# Nanobody substitutions against ribosomal protein bS16

An isoleucine sits at the start of a helix, its hydrophobic side chain flanked in sequence by two acidic residues. It marks the site examined here on small ribosomal subunit protein bS16 from Candidatus Bipolaricaulota. Nothing below was measured; every structure and effect was predicted.

Target sequence: MAVKIRLKRMGKKRQPSYRIVVVEAASKRDGKTIDEIGHFNPLAEPEEIQLDIEAALEWLRRGAQPTPAARRLLSRMGVMKAFHEERFGRGAPEATAETPQAEEPGEEG

Starting nanobody (VHH): EVQLVESGGGLVQPGGSLTLSCAASGFTDRIKWMAWYRQAPGKKRELVAYILSSGGPVYMKSVKGRFTISRDNAKNSVYLQMNSLRAEDTAVYYCAAQTRGSFYFYWGQGTLVTVSS

The predicted pose of the binder on its target:
Amino acid sequence: MAVKIRLKRMGKKRQPSYRIVVVEAASKRDGKTIDEIGHFNPLAEPEEIQLDIEAALEWLRRGAQPTPAARRLLSRMGVMKAFHEERFGRGAPEATAETPQAEEPGEEG
Amino acid sequence: EVQLVESGGGLVQPGGSLTLSCAASGFTDRIKWMAWYRQAPGKKRELVAYILSSGGPVYMKSVKGRFTISRDNAKNSVYLQMNSLRAEDTAVYYCAAQTRGSFYFYWGQGTLVTVSS
Repeated sequence: MAVKIRLKRMGKKRQPSYRIVVVEAASKRDGKTIDEIGHFNPLAEPEEIQLDIEAALEWLRRGAQPTPAARRLLSRMGVMKAFHEERFGRGAPEATAETPQAEEPGEEG
Repeated sequence: EVQLVESGGGLVQPGGSLTLSCAASGFTDRIKWMAWYRQAPGKKRELVAYILSSGGPVYMKSVKGRFTISRDNAKNSVYLQMNSLRAEDTAVYYCAAQTRGSFYFYWGQGTLVTVSS
């Protein structure tokens, strides 16, 4: 059963605020959030994104699929780049492309 | 009260080096994550590098091989050694930290780095 990272709207009408949550993709709707990993306030200046970077990376390693909106926030906080680099940055070997298997965290500095 | 104070910014020529420092104080919970972000004029704040409590450093591609992040647990401080600086590295650099059990980010006020001849 797949899991997704998505935004859950919380705020008032015309004052949106979002939680960044992990849910089961096939769930019957909103029964159970598996994890809450952040908060997004689009009305702040600059926009306020609060994200548990460590948790987000771990969920991505476990195969969680971010919705387009969640992916944009993860990208703005560098999580998608960090995840990509830990999967393929080690694989920046000159000779070999790695299969999309678990990658080691961290990258060459 | 919780504070992050950046220092070490300044004017430097292309190819030069700078070391940024960030001292954290007032934290009662364990800091699990510390990072450097930067914001160039007219652009969104972007991640530069971070260091996890349980892992090694992670660098964004634009700075990999030129920047080194390190942490001094005794001083509750994080550092960014910036080498081979380029004009596109010009930005206000912000320190960020996150404590255990929370996704709330603490931010410093920023330190300006200008890379210009």

Numbering runs sequentially along each chain, with no antibody scheme. Every substitution was made in the nanobody, on the best design so far, called the current lead.

## The CDR loops

The first design combined Lys32Arg in CDR1 with Ser53Lys and Pro57Asn in CDR2. The starting nanobody had no reliable pose, so the old contacts were unknown. All told, the variant was predicted to bind more weakly. It could not be placed either, leaving no structural explanation.

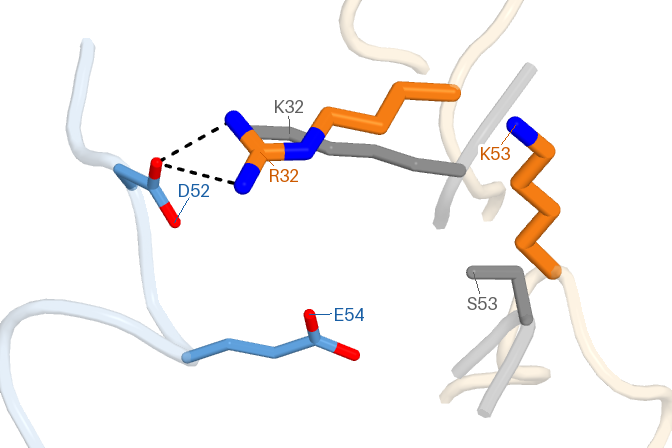
Lys32Arg and Ser53Lys, with old side chains gray, new ones orange, and target Asp52 and Glu54 blue. Only one of the repeated predictions is pictured each time, with dashes for its possible hydrogen bonds; some don't hold up in repeat predictions, and the text doesn't count them.

Gln98Ser and Tyr104Ala shortened two CDR3 side chains, again without known partners. Modeling suggested that they loosened binding relative to the start. The pose remained unresolved, so no particular contact could be blamed.

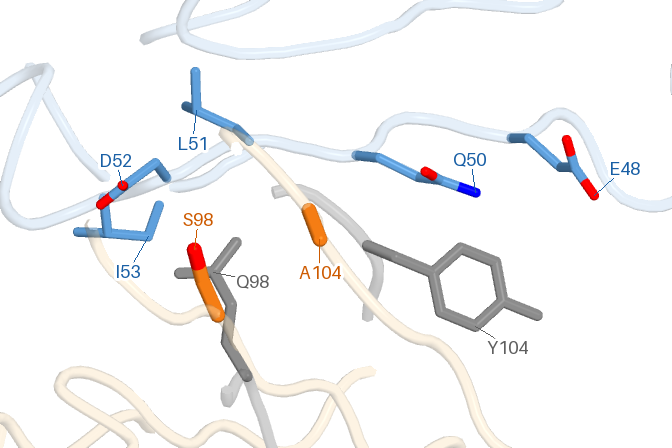
Gln98Ser and Tyr104Ala with target Gln50, Leu51 and Ile53.

Phe103Ala and Phe105Arg replaced two CDR3 rings in the same starting sequence with a methyl group and a cation. Predicted affinity went down. Losing hydrophobic surface may have mattered, but there was no dependable complex to check.

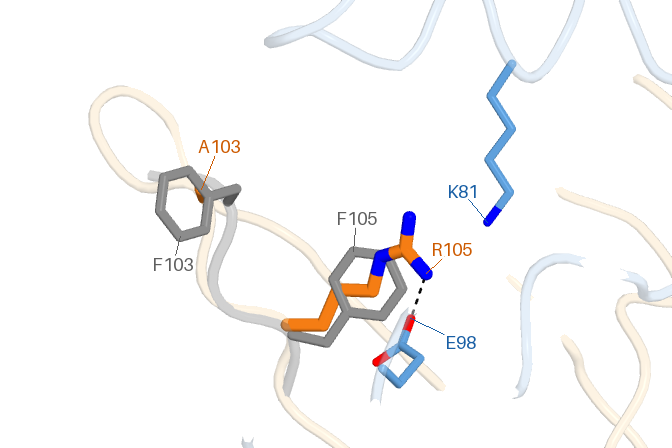
Phe103Ala and Phe105Arg with target Lys81 and Glu98, the old binder overlaid on the new pose.

Gly56Tyr and Tyr59Thr added a ring at one CDR2 position and removed one at another, neither with known contacts. Computed binding was better than that of the start, and this design became the current lead. A defined pose emerged: Tyr56 lay against target Ala82 and Arg90 and hydrogen-bonded to Glu85, while the Thr59 backbone bonded to target Lys81. Tyrosine plausibly suited this partly charged surface by offering both a ring and a hydroxyl, though neither substitution was tested alone.

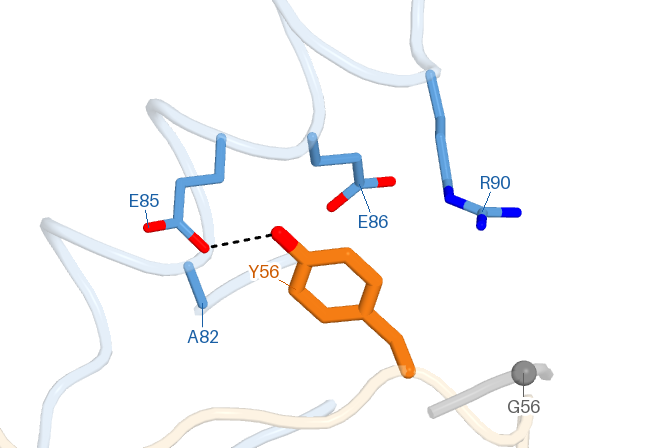
Gly56Tyr with target Ala82, Glu85 and Arg90.

## Around target Ile53 and the neighboring strands

Next came Tyr50Arg, Leu52Trp and Tyr104Gln. Tyr50 had touched target Ile53 and Gly78 and bonded to the backbone of Gly78 and Val79; Leu52 had met target Glu54 and Leu57, and Tyr104 target Gln50. Together, the substitutions severely compromised predicted affinity. No reliable pose remained, perhaps because charge and bulk had entered a fairly nonpolar patch.

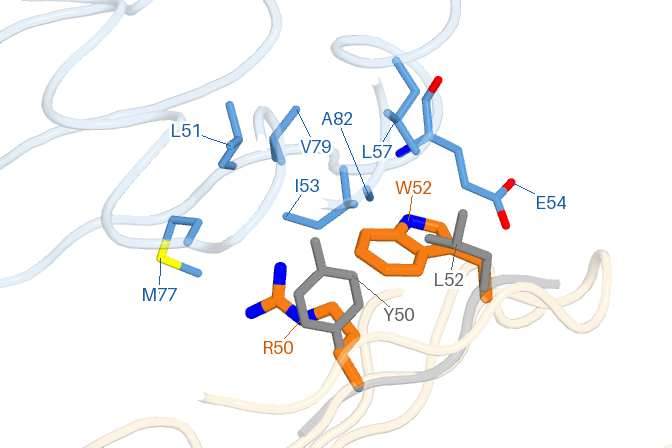
Leu52Trp and Tyr50Arg overlaid on the earlier pose, with target Ile53, Glu54, Leu57 and Met77.

Thr59Tyr and Tyr104Arg changed the residues that contacted target Lys81 and Gln50, respectively. The variant was predicted to be a worse binder than the current lead. Its placement became uncertain, hinting that threonine at 59 had helped, although the arginine could equally have been responsible.

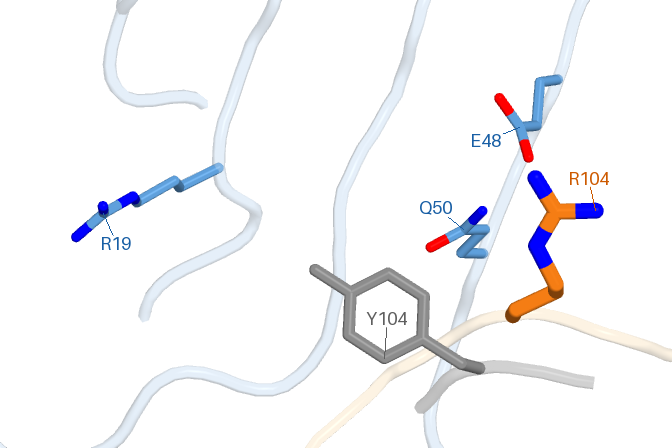
Tyr104Arg with target Arg19, Glu48 and Gln50.

Trp33Arg replaced a CDR1 ring resting on target Ile53, and Thr59Leu altered the residue bonded to target Lys81. Overall, the variant bound far more weakly in the model. It had no settled pose; arginine was probably a poor partner for the isoleucine's hydrocarbon surface.

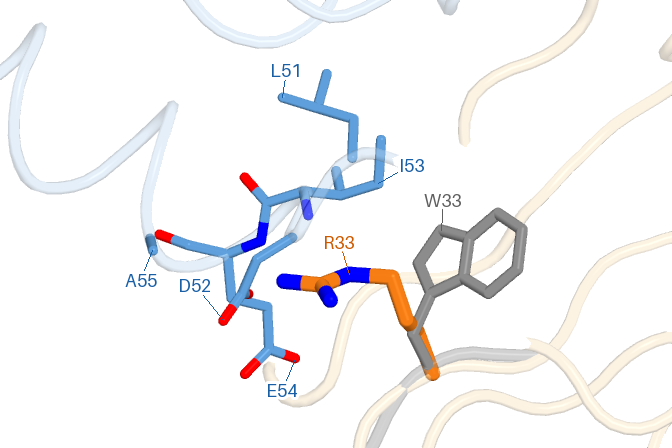
Trp33Arg overlaid on the earlier pose, with target Asp52, Ile53 and Glu54.

Trp33Leu changed the same ring, alongside Phe103Tyr and Tyr104Leu. Phe103 had spanned target Glu36 to His39 and Gln50 to Asp52, with Tyr104 also on Gln50. The modeled complex suggested much tighter binding, and all three were carried forward. Leu33 still met target Ile53, Tyr103 kept the strand contacts and hydrogen-bonded to target Glu36, and Leu104 only grazed Gln50. Framework Arg45 gained a salt bridge to target Glu48. The smaller leucines may have eased the fit, but the credit could not be divided.

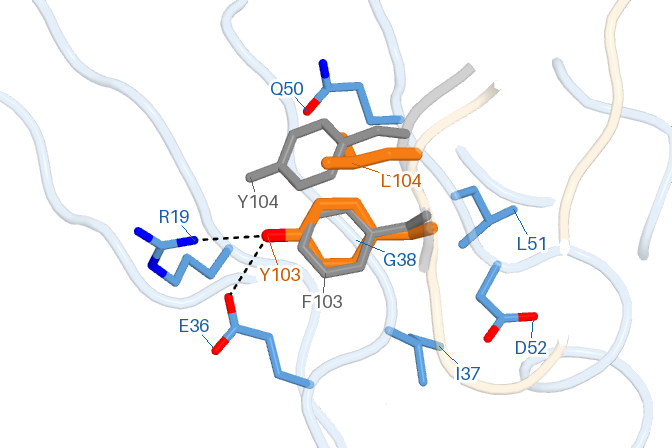
Phe103Tyr and Tyr104Leu with target Glu36, Ile37 and Gln50.

Tyr50Arg, Thr59Arg and Gly101Ile followed. Tyr50 now lay against target Ile53 and Met77, bonding to the latter's backbone, while Thr59 and Gly101 brushed target Lys81 and Asp52, respectively. Predicted affinity fell steeply. As in the earlier Arg50 design, the pose was lost, consistent with a charge being unwelcome there.

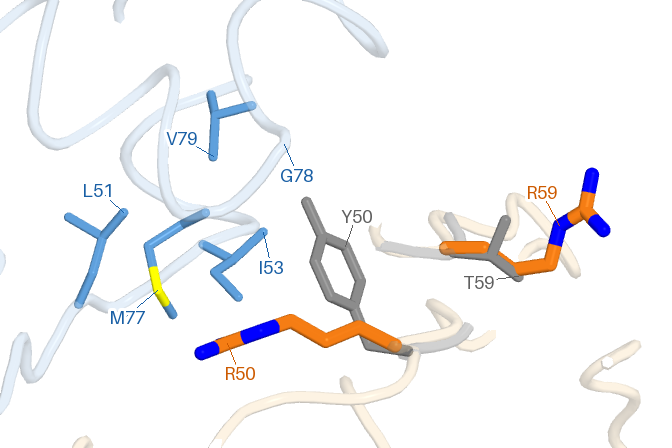
Tyr50Arg and Thr59Arg overlaid on the earlier pose, with target Ile53, Met77 and Gly78.

Tyr50Leu and Thr59Arg revisited two of those positions, while Tyr103His changed the ring lying across the strands. Computed binding was far worse than that of the current lead. In a shifted pose, Leu50 no longer reached target Ile53, and Arg59 made only glancing contacts. His103 bonded to the target Glu36 backbone but packed against just Ile37 and Asp52. Thinner packing at both patches was a possible cause.

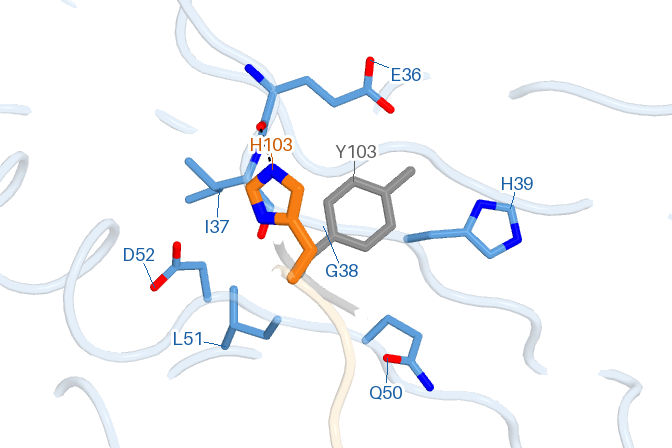
Tyr103His with target Glu36, Ile37 and Asp52.

## The helical face and the strand edge

Leu52Phe and Tyr56Leu changed CDR2, where Leu52 had touched target Glu54 and Leu57 and Tyr56 had bonded to target Glu85. The pair reduced predicted affinity. Phe52 added contact with target Ile53, but the pose moved and binder Ser53 lost its hydrogen bonds to Glu54. Leu56, lacking a hydroxyl, merely skimmed target Ala82. The lost polar contacts may have outweighed the added packing.

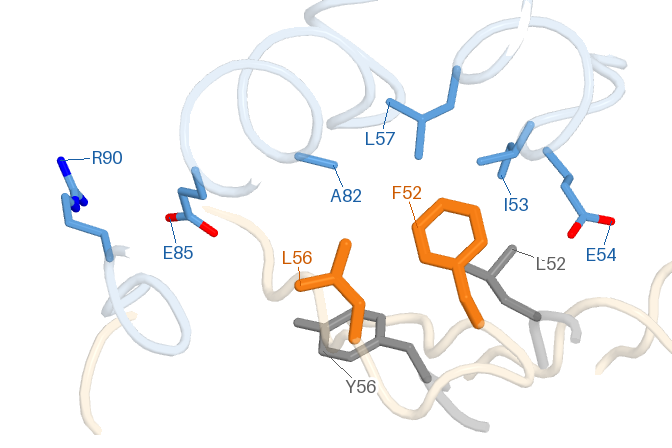
Leu52Phe and Tyr56Leu with target Glu54, Leu57, Ala82 and Glu85.

Leu33Lys, Gln98Arg and Gly101Ala altered, in turn, a contact with target Ile53, a hydrogen bond to the target Leu51 backbone, and a faint touch on target Asp52. The variant was predicted to be a far worse binder. It could not be placed reliably, perhaps because two long cations were hard to bury around Ile53.

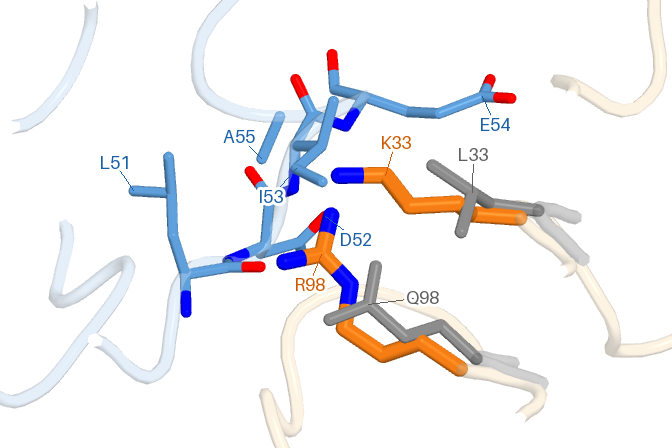
Gln98Arg and Leu33Lys overlaid on the earlier pose, with target Leu51, Asp52 and Ile53.

Tyr103Asn and Leu104Gln put amides in place of the ring on the strands and the leucine near target Gln50. Taken together, they made modeled binding much weaker. No convincing pose was found; these polar side chains may have gained little by leaving water.

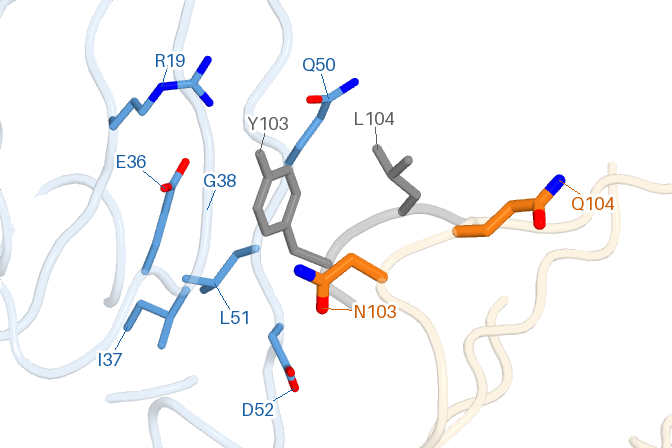
Tyr103Asn and Leu104Gln overlaid on the earlier pose, with target Glu36, Ile37 and Gln50.

Leu52Phe, at the contact with target Glu54 and Leu57, was next paired with Leu104Arg near target Gln50. The model indicated looser binding. Phe52 again reached target Ile53, while Arg104 hardly engaged Gln50. The pose shifted, breaking the salt bridge from binder Arg45 and the bonds from binder Ser53. Both Phe52 designs lost those serine bonds, suggesting that the ring displaced CDR2.

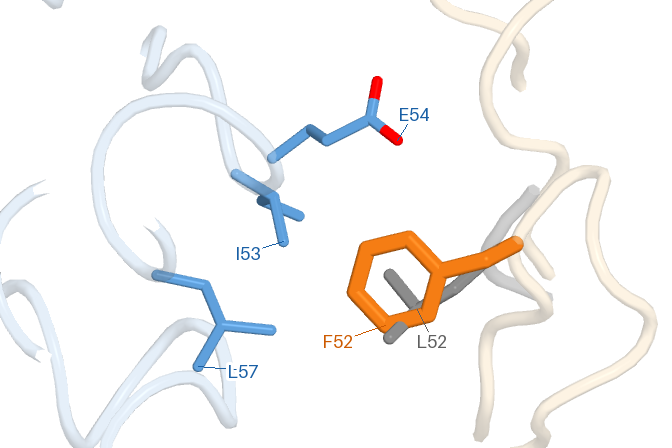
Leu52Phe with target Ile53, Glu54 and Leu57.

Tyr50Met and Tyr103Phe replaced tyrosines that had hydrogen-bonded to the target's Met77 backbone and Glu36, respectively. Predicted affinity went up, making this the current lead. Met50 nestled against target Ile53 and Gly78. Phe103, the starting residue restored, covered the strands and made a backbone-to-backbone bond with target Leu51. Binder Val58 gained packing against target Lys81 and Ala82, although binder Arg45 lost its salt bridge. Flexible methionine may have fitted better between the helices; evidently neither hydroxyl was required.

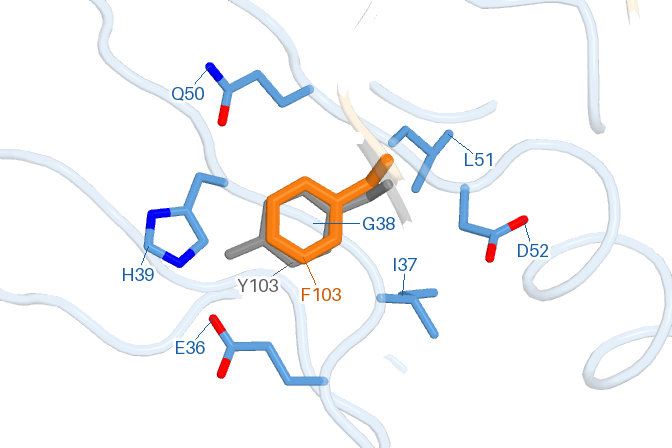
Tyr103Phe with target Glu36, Ile37, His39 and Leu51.

## The CDR2 and CDR3 flanks

Pro57Leu changed a residue lightly touching target Glu85 and Arg90, while Phe103Trp and Leu104Ile changed the pair on the strands. Expected binding was far worse than that of the current lead. Trp103 kept the backbone bond and reached target Arg19 and Glu36, but Leu57 and Ile104 only grazed the target. Binder Lys44, Tyr56 and Met60 lost interactions with target Glu47, Arg90 and Gly78, respectively, so the cost may have been spread across the interface.

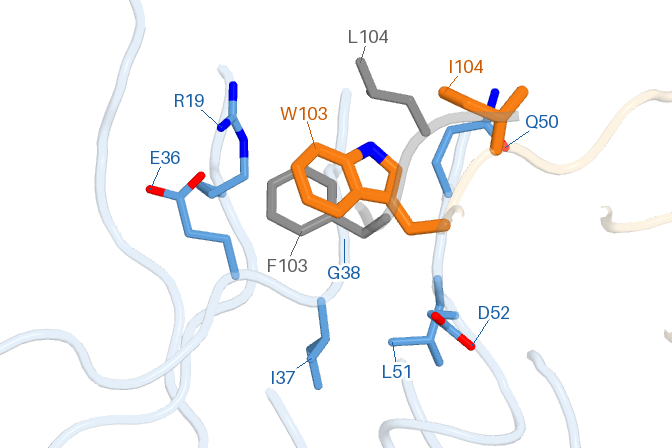
Phe103Trp and Leu104Ile with target Arg19, Glu36 and Gln50.

Leu52Gly and Pro57Val replaced two residues with only light contacts, Leu52 near target Ile53, Glu54 and Leu57, and Pro57 near target Glu85 and Arg90. Modeling pointed to much looser binding. The pose was lost, which such slight contacts did not explain. Adding glycine and removing proline may have left CDR2 too flexible.

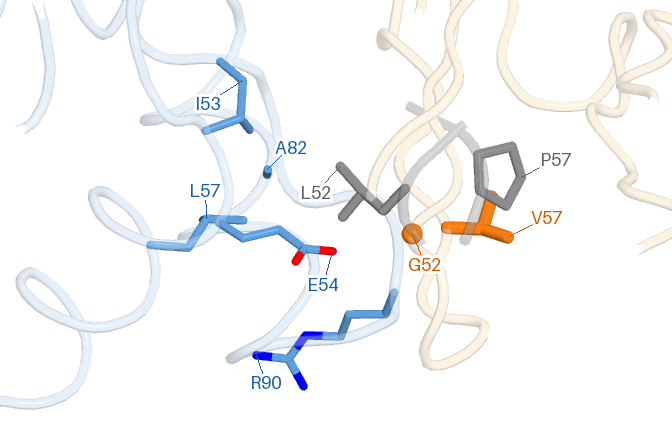
Leu52Gly and Pro57Val with target Glu54, Leu57 and Arg90.

Lys32Ala, Thr59His and Phe103Gly came next. Lys32 had formed a salt bridge with target Asp52, Thr59 had bonded to target Lys81, and Phe103 had covered the strands. Predicted affinity was roughly conserved, and the current lead stayed. Ala32 and His59 made only faint contacts, but Gly103 kept the backbone bond to target Leu51, and the binder's Ser102 backbone gained one to Asp52. Main-chain pairing may have compensated for the missing ring.

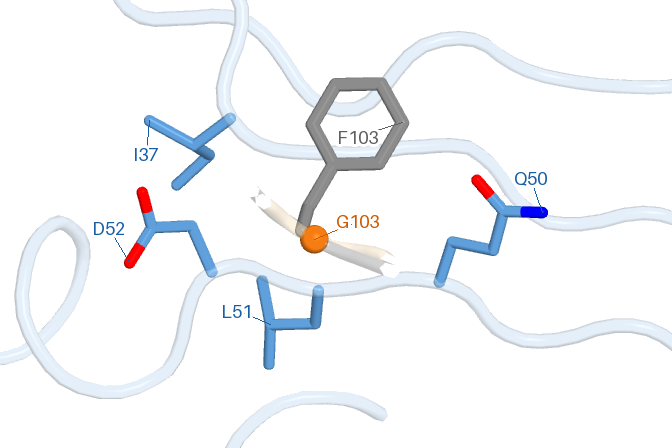
Phe103Gly with target Ile37, Leu51 and Asp52, the old binder overlaid on the new pose.

Pro57Thr, Phe103Tyr and Leu104Pro changed the proline near target Glu85, the ring on the strands and the leucine on target Gln50. The variant was predicted to be a far worse binder. Tyr103 had no stable contact, and Thr57 and Pro104 scarcely reached the target. Since an earlier lead had carried Tyr103, likelier causes were Pro104 distorting CDR3 or the loss of Pro57.

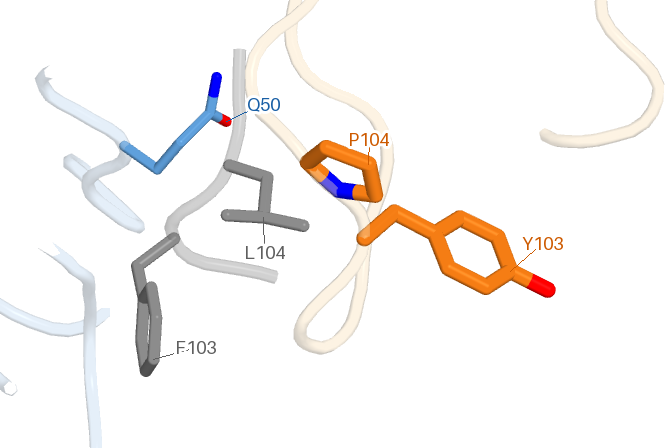
Phe103Tyr and Leu104Pro with target Gln50, the old binder overlaid on the new pose.

## The whole interface

The best design carried Trp33Leu, Tyr50Met, Gly56Tyr, Tyr59Thr and Tyr104Leu. It was predicted to bind far better than the start, with a confidently modeled interface.

Final sequence: EVQLVESGGGLVQPGGSLTLSCAASGFTDRIKLMAWYRQAPGKKRELVAMILSSGYPVTMKSVKGRFTISRDNAKNSVYLQMNSLRAEDTAVYYCAAQTRGSFLFYWGQGTLVTVSS

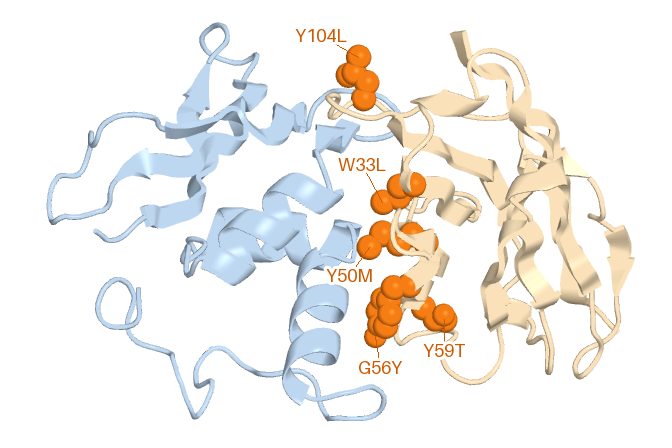
The final complex, with the target pale blue, the binder pale orange and side chains that differ from the start as orange spheres.

The predictions favored surrounding target Ile53 with nonpolar side chains, here the binder's Leu33, Met50 and Phe105. Along the target's strand edge, they favored Gln98 and the main chain of binder position 103 bonding to the Leu51 backbone, with Leu104 beside target Gln50. Phenylalanine or tyrosine suited 103, although glycine was tolerated in one combination. In CDR2, the preferred arrangement had Ser53 bonding to target Glu54, Tyr56 to target Glu85 and the Thr59 backbone to target Lys81, with binder Leu52 and Pro57 retained.

The predictions disfavored designs with positive charge at binder positions 33, 50, 98 or 104, an aromatic ring or glycine at 52, a replacement for Pro57, or proline at 104. Because substitutions always came in groups, each of these preferences remains an inference.